Interviewer: The target is a methyltransferase domain-containing protein from Actinomycetota: METDHTAVERRLLDEALRPGTIALDAGCGRTTRLRNYRDRIVRLVGIDADEEAGRANPYLDEFLPTDLDDPLPFEDASFDLVYANFVLEHLAHPDRAFTEWRRVLRPGGSLLLLTSNRASPLMAAADRLPERLRLSIKRRGAGAAERDVYPTRYLANTPRRLAQMAVAAGFEPISVECVGTLHRYGARVPGAARVLRTVERLLPVDRRSTIVAAYR

The starting nanobody, numbered sequentially, is: QVQLQESGGGLVQAGGSLRLSCAASGNTFNIDLMGWYRQAPGKERELVASIGSTGSTHYADSVKGRFTISRDNAKNTVYLQMNSLKPEDTAVYYCAADTDDDPYGSMRPDGGYPYWGQGTQVTVSS

Predicted structure:
Amino acid sequence: METDHTAVERRLLDEALRPGTIALDAGCGRTTRLRNYRDRIVRLVGIDADEEAGRANPYLDEFLPTDLDDPLPFEDASFDLVYANFVLEHLAHPDRAFTEWRRVLRPGGSLLLLTSNRASPLMAAADRLPERLRLSIKRRGAGAAERDVYPTRYLANTPRRLAQMAVAAGFEPISVECVGTLHRYGARVPGAARVLRTVERLLPVDRRSTIVAAYR
Amino acid sequence: QVQLQESGGGLVQAGGSLRLSCAASGNTFNIDLMGWYRQAPGKERELVASIGSTGSTHYADSVKGRFTISRDNAKNTVYLQMNSLKPEDTAVYYCAADTDDDPYGSMRPDGGYPYWGQGTQVTVSS
């Protein structure tokens, strides 16, 4: 019924969301998965370098155009939750991003992120394809938006590297789980999503394509 | 693989009420979020209201207090009760549904909704 990444995300958000939660969606884009929890969030602030996308996001109470590789335009301890959905793999300075996320979080506040797992063998195989072909597969199979085809840097994108950066920034892990999400590339092809889901579920857990992590 | 069918649109006098329904059929087991968008002539499509599978709701500021979204998970049907209608509410109303298959969602041109209905006209006369 519910996908693995949604189940993990729900469990972690159920623990992180408190009455009065003020949340930051770092790299919010045109919409947000926090929309499913919107009535549990008193104020939702979004930041993204893409000003057009962020201003079009109907779920935000406030949007500020911001480059996530830069210092964030917020005071220390402004948020109870920072949410970063598939942003980390695009940053030139993910270590600085973790430091800034710690800074803007209140004591006891949580960081929740979803990001690509470079330890995934299916991700590694896909990277050997020419970029034009790789983007064509994403668009045809998943109907991917232009943001999904932006260059990635993958500077922090294994569970080990995440843990190193998070601890260096002063975070403690609540949960670090890997789940399969490659089935999304077969969503528009009959049967392909099921095959991709099955193949990923046969991988060791730490080799599945997406990291879902919470830190405090 | 999901089909959405709206009903309940029509012509109504200002101050009146309408109730829109949207039934989802097909492969509906992963539907997580449903919502209503509207598009007035010459304007961009805008979110009106959304409701998650757990009942969490969100409303555009322009409809808060007047519109109520609700959901019957057993029937895969979402409802929009529209009260105190104004001429400015005149638009084609579209049902939208998202599954939880795509963790990216946020970059889709359609606001992250892969499934849309055909629309139902709501006209509010002064």

Designer: All structures and binding changes here are computational predictions rather than observations.

Interviewer: What does the binder mutation pair G55H+S106L do?

Designer: It is predicted to weaken binding greatly. In the baseline, CDR2's G55 grazes target D39, while CDR3's S106 rests against target T31 and hydrogen-bonds to R147. The variant has no reliable pose, so crowding by the larger side chains is only a guess.

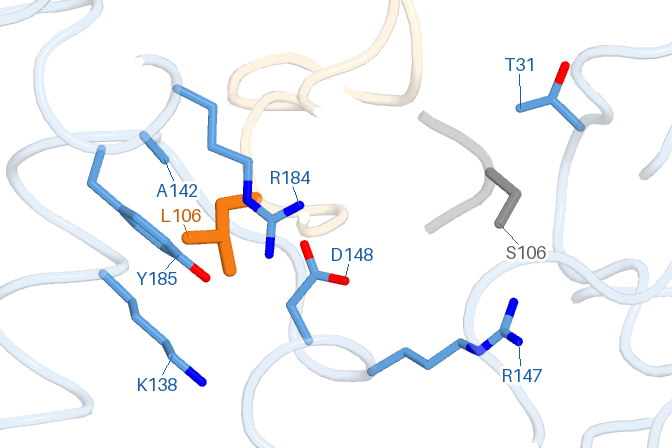
S106L is overlaid on the baseline pose near target T31 and R147, with the old side chain gray, the new orange and target residues blue. In every panel, a dashed line is a polar contact in that particular model; the discussion ignores those that don't recur across predictions.

Interviewer: And G52K+S106L?

Designer: That too is expected to hurt badly, so the baseline stays. CDR2's G52 lightly touches target N36, where lysine may not fit. With the variant's placement uncertain and S106L repeated, neither mutation can be singled out.

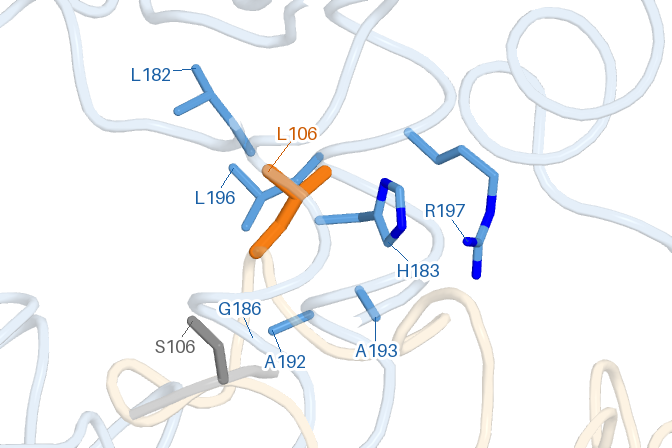
S106L is overlaid on the baseline pose, with target L182, H183 and G186.

Interviewer: What about S106D+M107E in CDR3?

Designer: Predicted binding is about the same, and neither is kept. Binder D106 loses the hydrogen bond to target R147, and E107 sits against the like-charged target D148. A new backbone hydrogen bond from binder Y104 to target N85 may compensate.

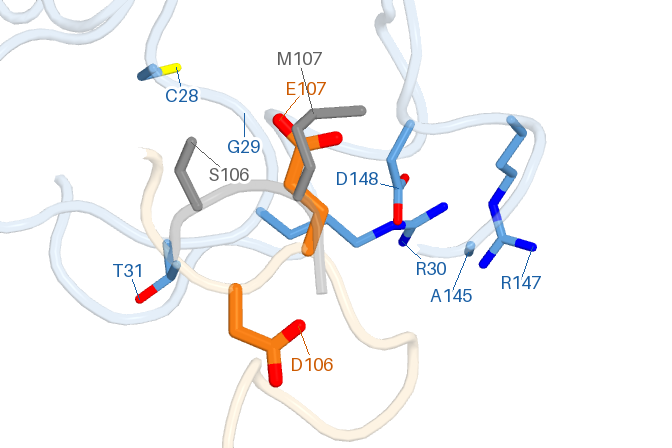
S106D+M107E is shown with target T31, R147 and D148.

Interviewer: How does D98E+P103T fare in that loop?

Designer: It is expected to hurt. Binder position 98 loses its salt bridge to target R35. Binder P103 nestles among target H5, F86, T181 and R184; threonine keeps the backbone bond to target N85 but leans on R33 instead, and the pose shifts. Either loss could matter.

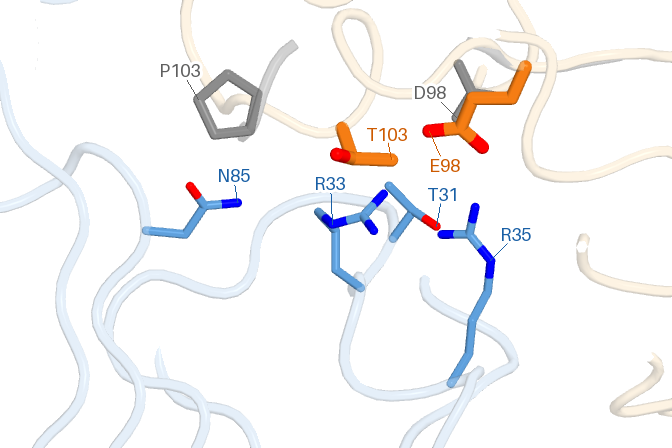
D98E+P103T appears with target R33, R35 and N85, the old binder overlaid on the new pose.

Interviewer: What happens with N30W+Y104E+S106G?

Designer: Binding is predicted to weaken sharply. Beforehand, CDR1's N30 skims target M1, and CDR3's Y104 lies against target F86, D148 and R184. The variant cannot be placed confidently, so contacts don't reveal the cause.

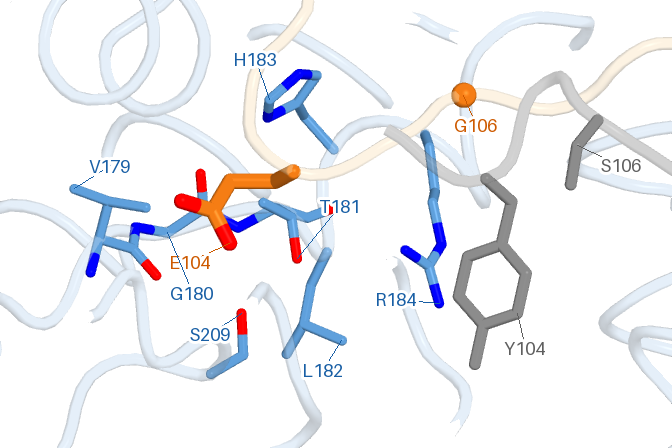
Y104E+S106G is overlaid on the baseline pose near target T181, H183 and R184.

Interviewer: And D100P+S106N?

Designer: This step is expected to hurt severely. CDR3's D100 hydrogen-bonds to target T3, H5 and T6, partly through its backbone. Proline lacks an amide hydrogen and restricts the backbone, which might disrupt that arrangement, though no dependable pose emerges.

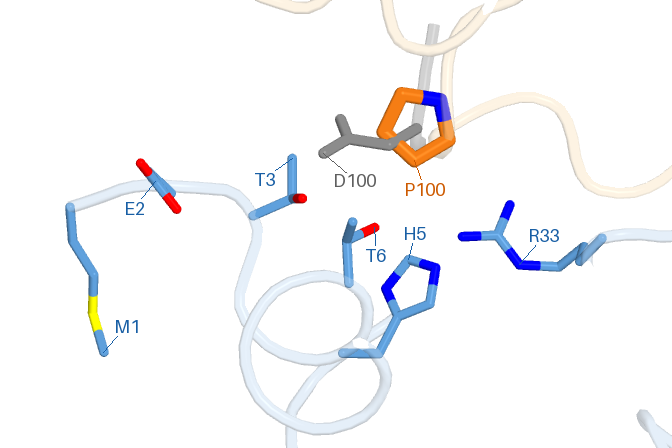
D100P is shown with target T3, H5 and T6.

Interviewer: What about Y104E+M107S?

Designer: The pair is predicted to strengthen binding and becomes the baseline. Binder E104 still lies against target F86 and adds a salt bridge to R184, while binder position 107 stays peripheral. Binder D100 also gains a salt bridge to target R33. Better charge pairing is plausible, but neither mutation is isolated.

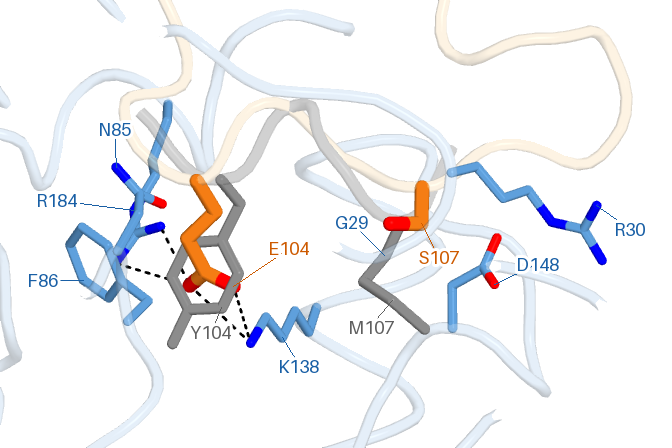
Y104E+M107S is shown with target F86, D148 and R184.

Interviewer: How about L33I+G52S+S106G?

Designer: Together they are expected to help, and all carry forward. Binder S52 now fits against target N36 and hydrogen-bonds to its backbone, suggesting that a small hydroxyl suits this spot. CDR1's I33 meets target R35 as leucine does, and binder position 106 still only brushes target T31.

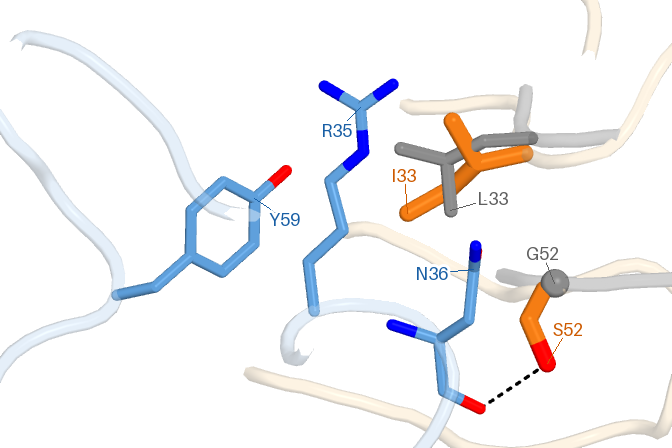
L33I+G52S appears beside target R35, N36 and Y59.

Interviewer: What does D100G+P109N do in CDR3?

Designer: It is predicted to strengthen binding, giving a new baseline. Binder G100 gives up target T3 and T6 but keeps its backbone bond to H5, and binder N109 just reaches target R30. Elsewhere, binder D32 gains a salt bridge to target R33, and binder G112 a backbone bond to target R35. Glycine's flexibility may let the loop settle better.

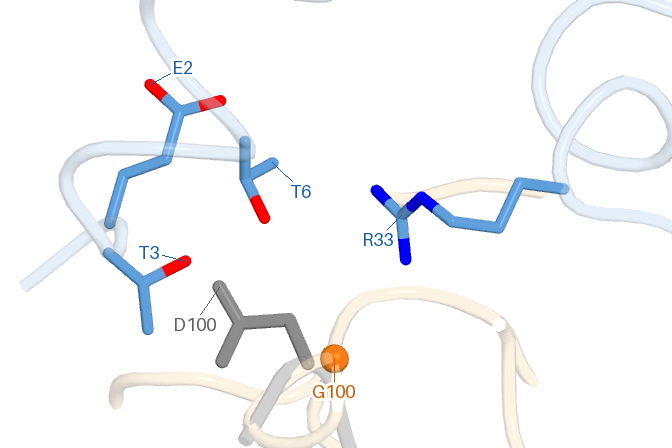
D100G is shown with target T3, T6 and R33.

Interviewer: And I33L+G111S?

Designer: That is expected to hurt, so it is dropped. Binder L33 still meets target R35, and CDR3's S111 adds backbone bonds to target T31 and R35. However, binder D32 loses its bridge to target R33, and binder S52 its bond to target N36, perhaps outweighing the gains.

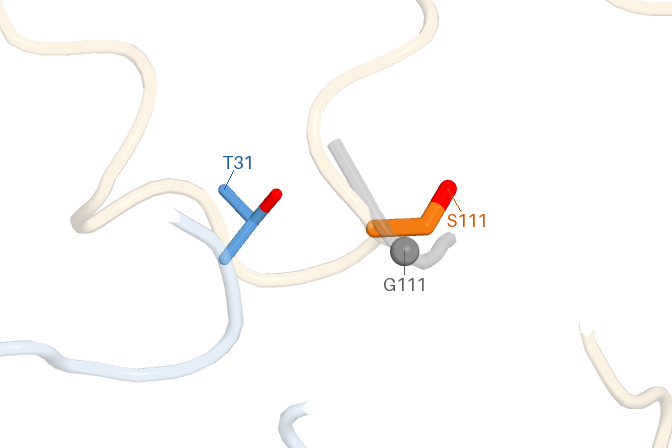
G111S is shown beside target T31.

Interviewer: What comes of F29S+G100K+P103I?

Designer: It is predicted to weaken binding greatly. In the baseline, CDR1's F29 pairs backbone to backbone with target M1, while G100 and P103 hold CDR3 against target H5. No trustworthy pose remains; replacing both glycine and proline might reshape the loop.

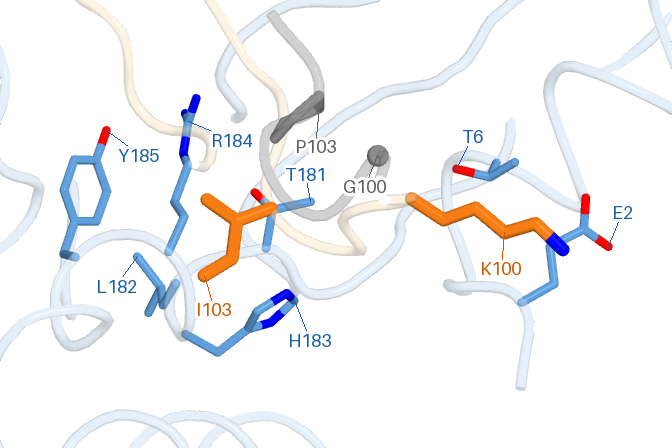
G100K+P103I is overlaid on the baseline pose near target E2, T6, T181 and R184.

Interviewer: How does S52N+Y113F compare?

Designer: It is expected to hurt considerably. Without the hydroxyl, CDR3's F113 still rests on target R35 but cannot hydrogen-bond to Y59. Binder N52 keeps its bond to target N36, yet binder S56 loses its bonds to the target backbone at R38 and D39, and binder D32 loses its bridge. The larger asparagine may displace CDR2.

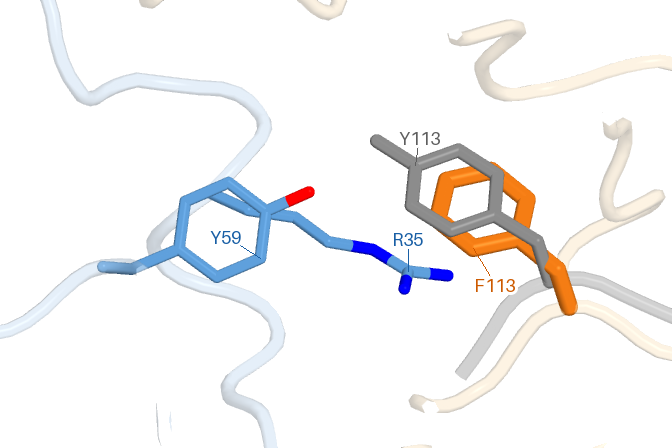
Y113F is shown with target R35 and Y59.

Interviewer: And S50L+S52T in CDR2?

Designer: Binding is predicted to weaken markedly. Binder L50 gains closer contact with target Y59, but T52 loses the hydrogen bond to target N36. Binder S56 and D32 suffer the same losses as in the previous step, again suggesting little room for bulk.

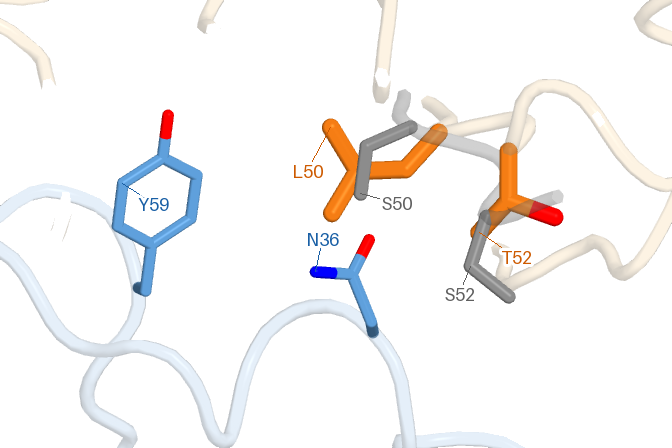
S50L+S52T appears beside target N36 and Y59.

Interviewer: What about E104Q+N109D+G111E?

Designer: No real change is expected, and the baseline stands. Neutral binder Q104 stays against target F86 but loses the salt bridge to R184. Binder E111 gains one to target R30, plus backbone bonds to T31 and R35, while binder D109 remains marginal. The effects may cancel.

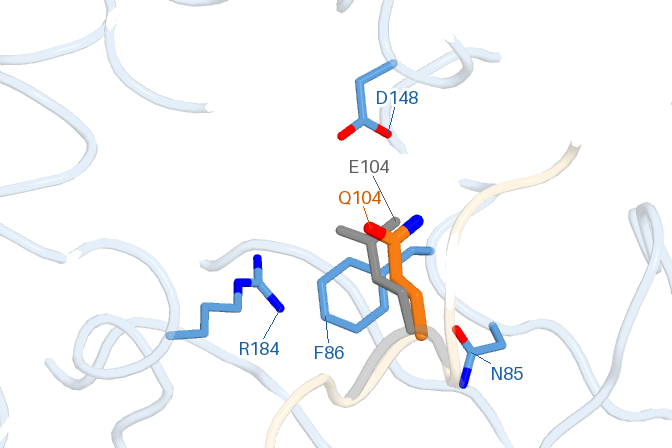
E104Q is shown with target F86, D148 and R184.

Interviewer: What does F29V+P103S+S107N do?

Designer: It is expected to hurt a great deal. Binder S107 has no stable target contact to lose, whereas serine at 103 removes the ring lying against target F86 and its neighbours. That is a plausible cause, though the variant's pose is too uncertain to tell.

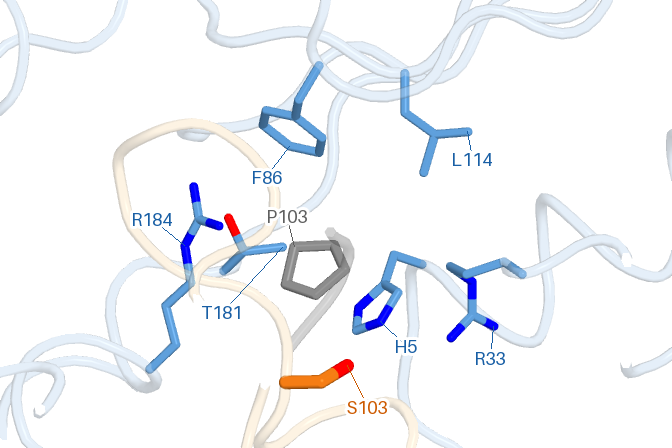
P103S is overlaid on the baseline pose among target H5, F86, T181 and R184.

Interviewer: And F29S+G100E?

Designer: The pair is predicted to weaken binding sharply. Binder S29 loses the backbone bond to target M1. Binder E100 hydrogen-bonds to target T6 but approaches E2, which may repel it, and binder D32 loses its bridge to target R33.

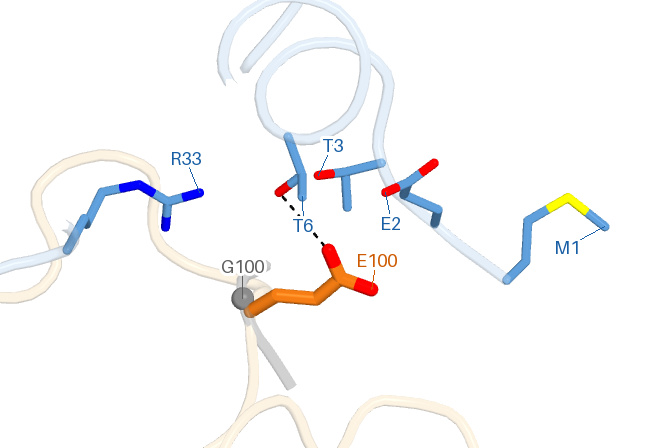
G100E is shown with target E2, T6 and R33.

Interviewer: Which design is best overall?

Designer: The baseline carrying L33I+G52S+D100G+Y104E+S106G+M107S+P109N, predicted to bind far better than the start: QVQLQESGGGLVQAGGSLRLSCAASGNTFNIDIMGWYRQAPGKERELVASISSTGSTHYADSVKGRFTISRDNAKNTVYLQMNSLKPEDTAVYYCAADTGDDPEGGSRNDGGYPYWGQGTQVTVSS

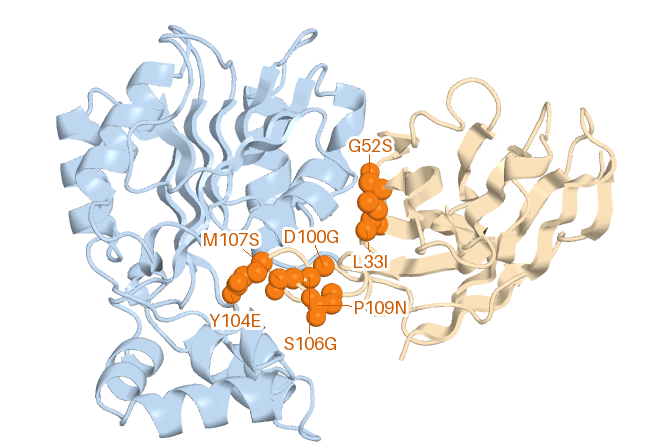
The final complex shows the target in pale blue and the binder in pale orange, with side chains that differ from the start as orange spheres.

Interviewer: What does this target want from a binder?

Designer: The predictions favor acidic side chains facing its arginines: binder D32 at target R33, D98 at target R35, and D102 and E104 at target R184. In CDR3 they favor glycine at 100, proline at 103 against target F86, and tyrosine at 113 bonding to target Y59. In CDR2, small serines at 52 and 56 reach the target backbone at N36, R38 and D39. Binder I33 rests on target R35, binder L47 and H58 cover target Y59, and binder F29's backbone holds target M1.

They disfavor added bulk at binder positions 50 and 52, replacing P103, and proline or long charged residues at 100. New contacts seem a poor trade when they disturb existing hydrogen bonds. Because every step combines mutations, each single-position preference remains an inference.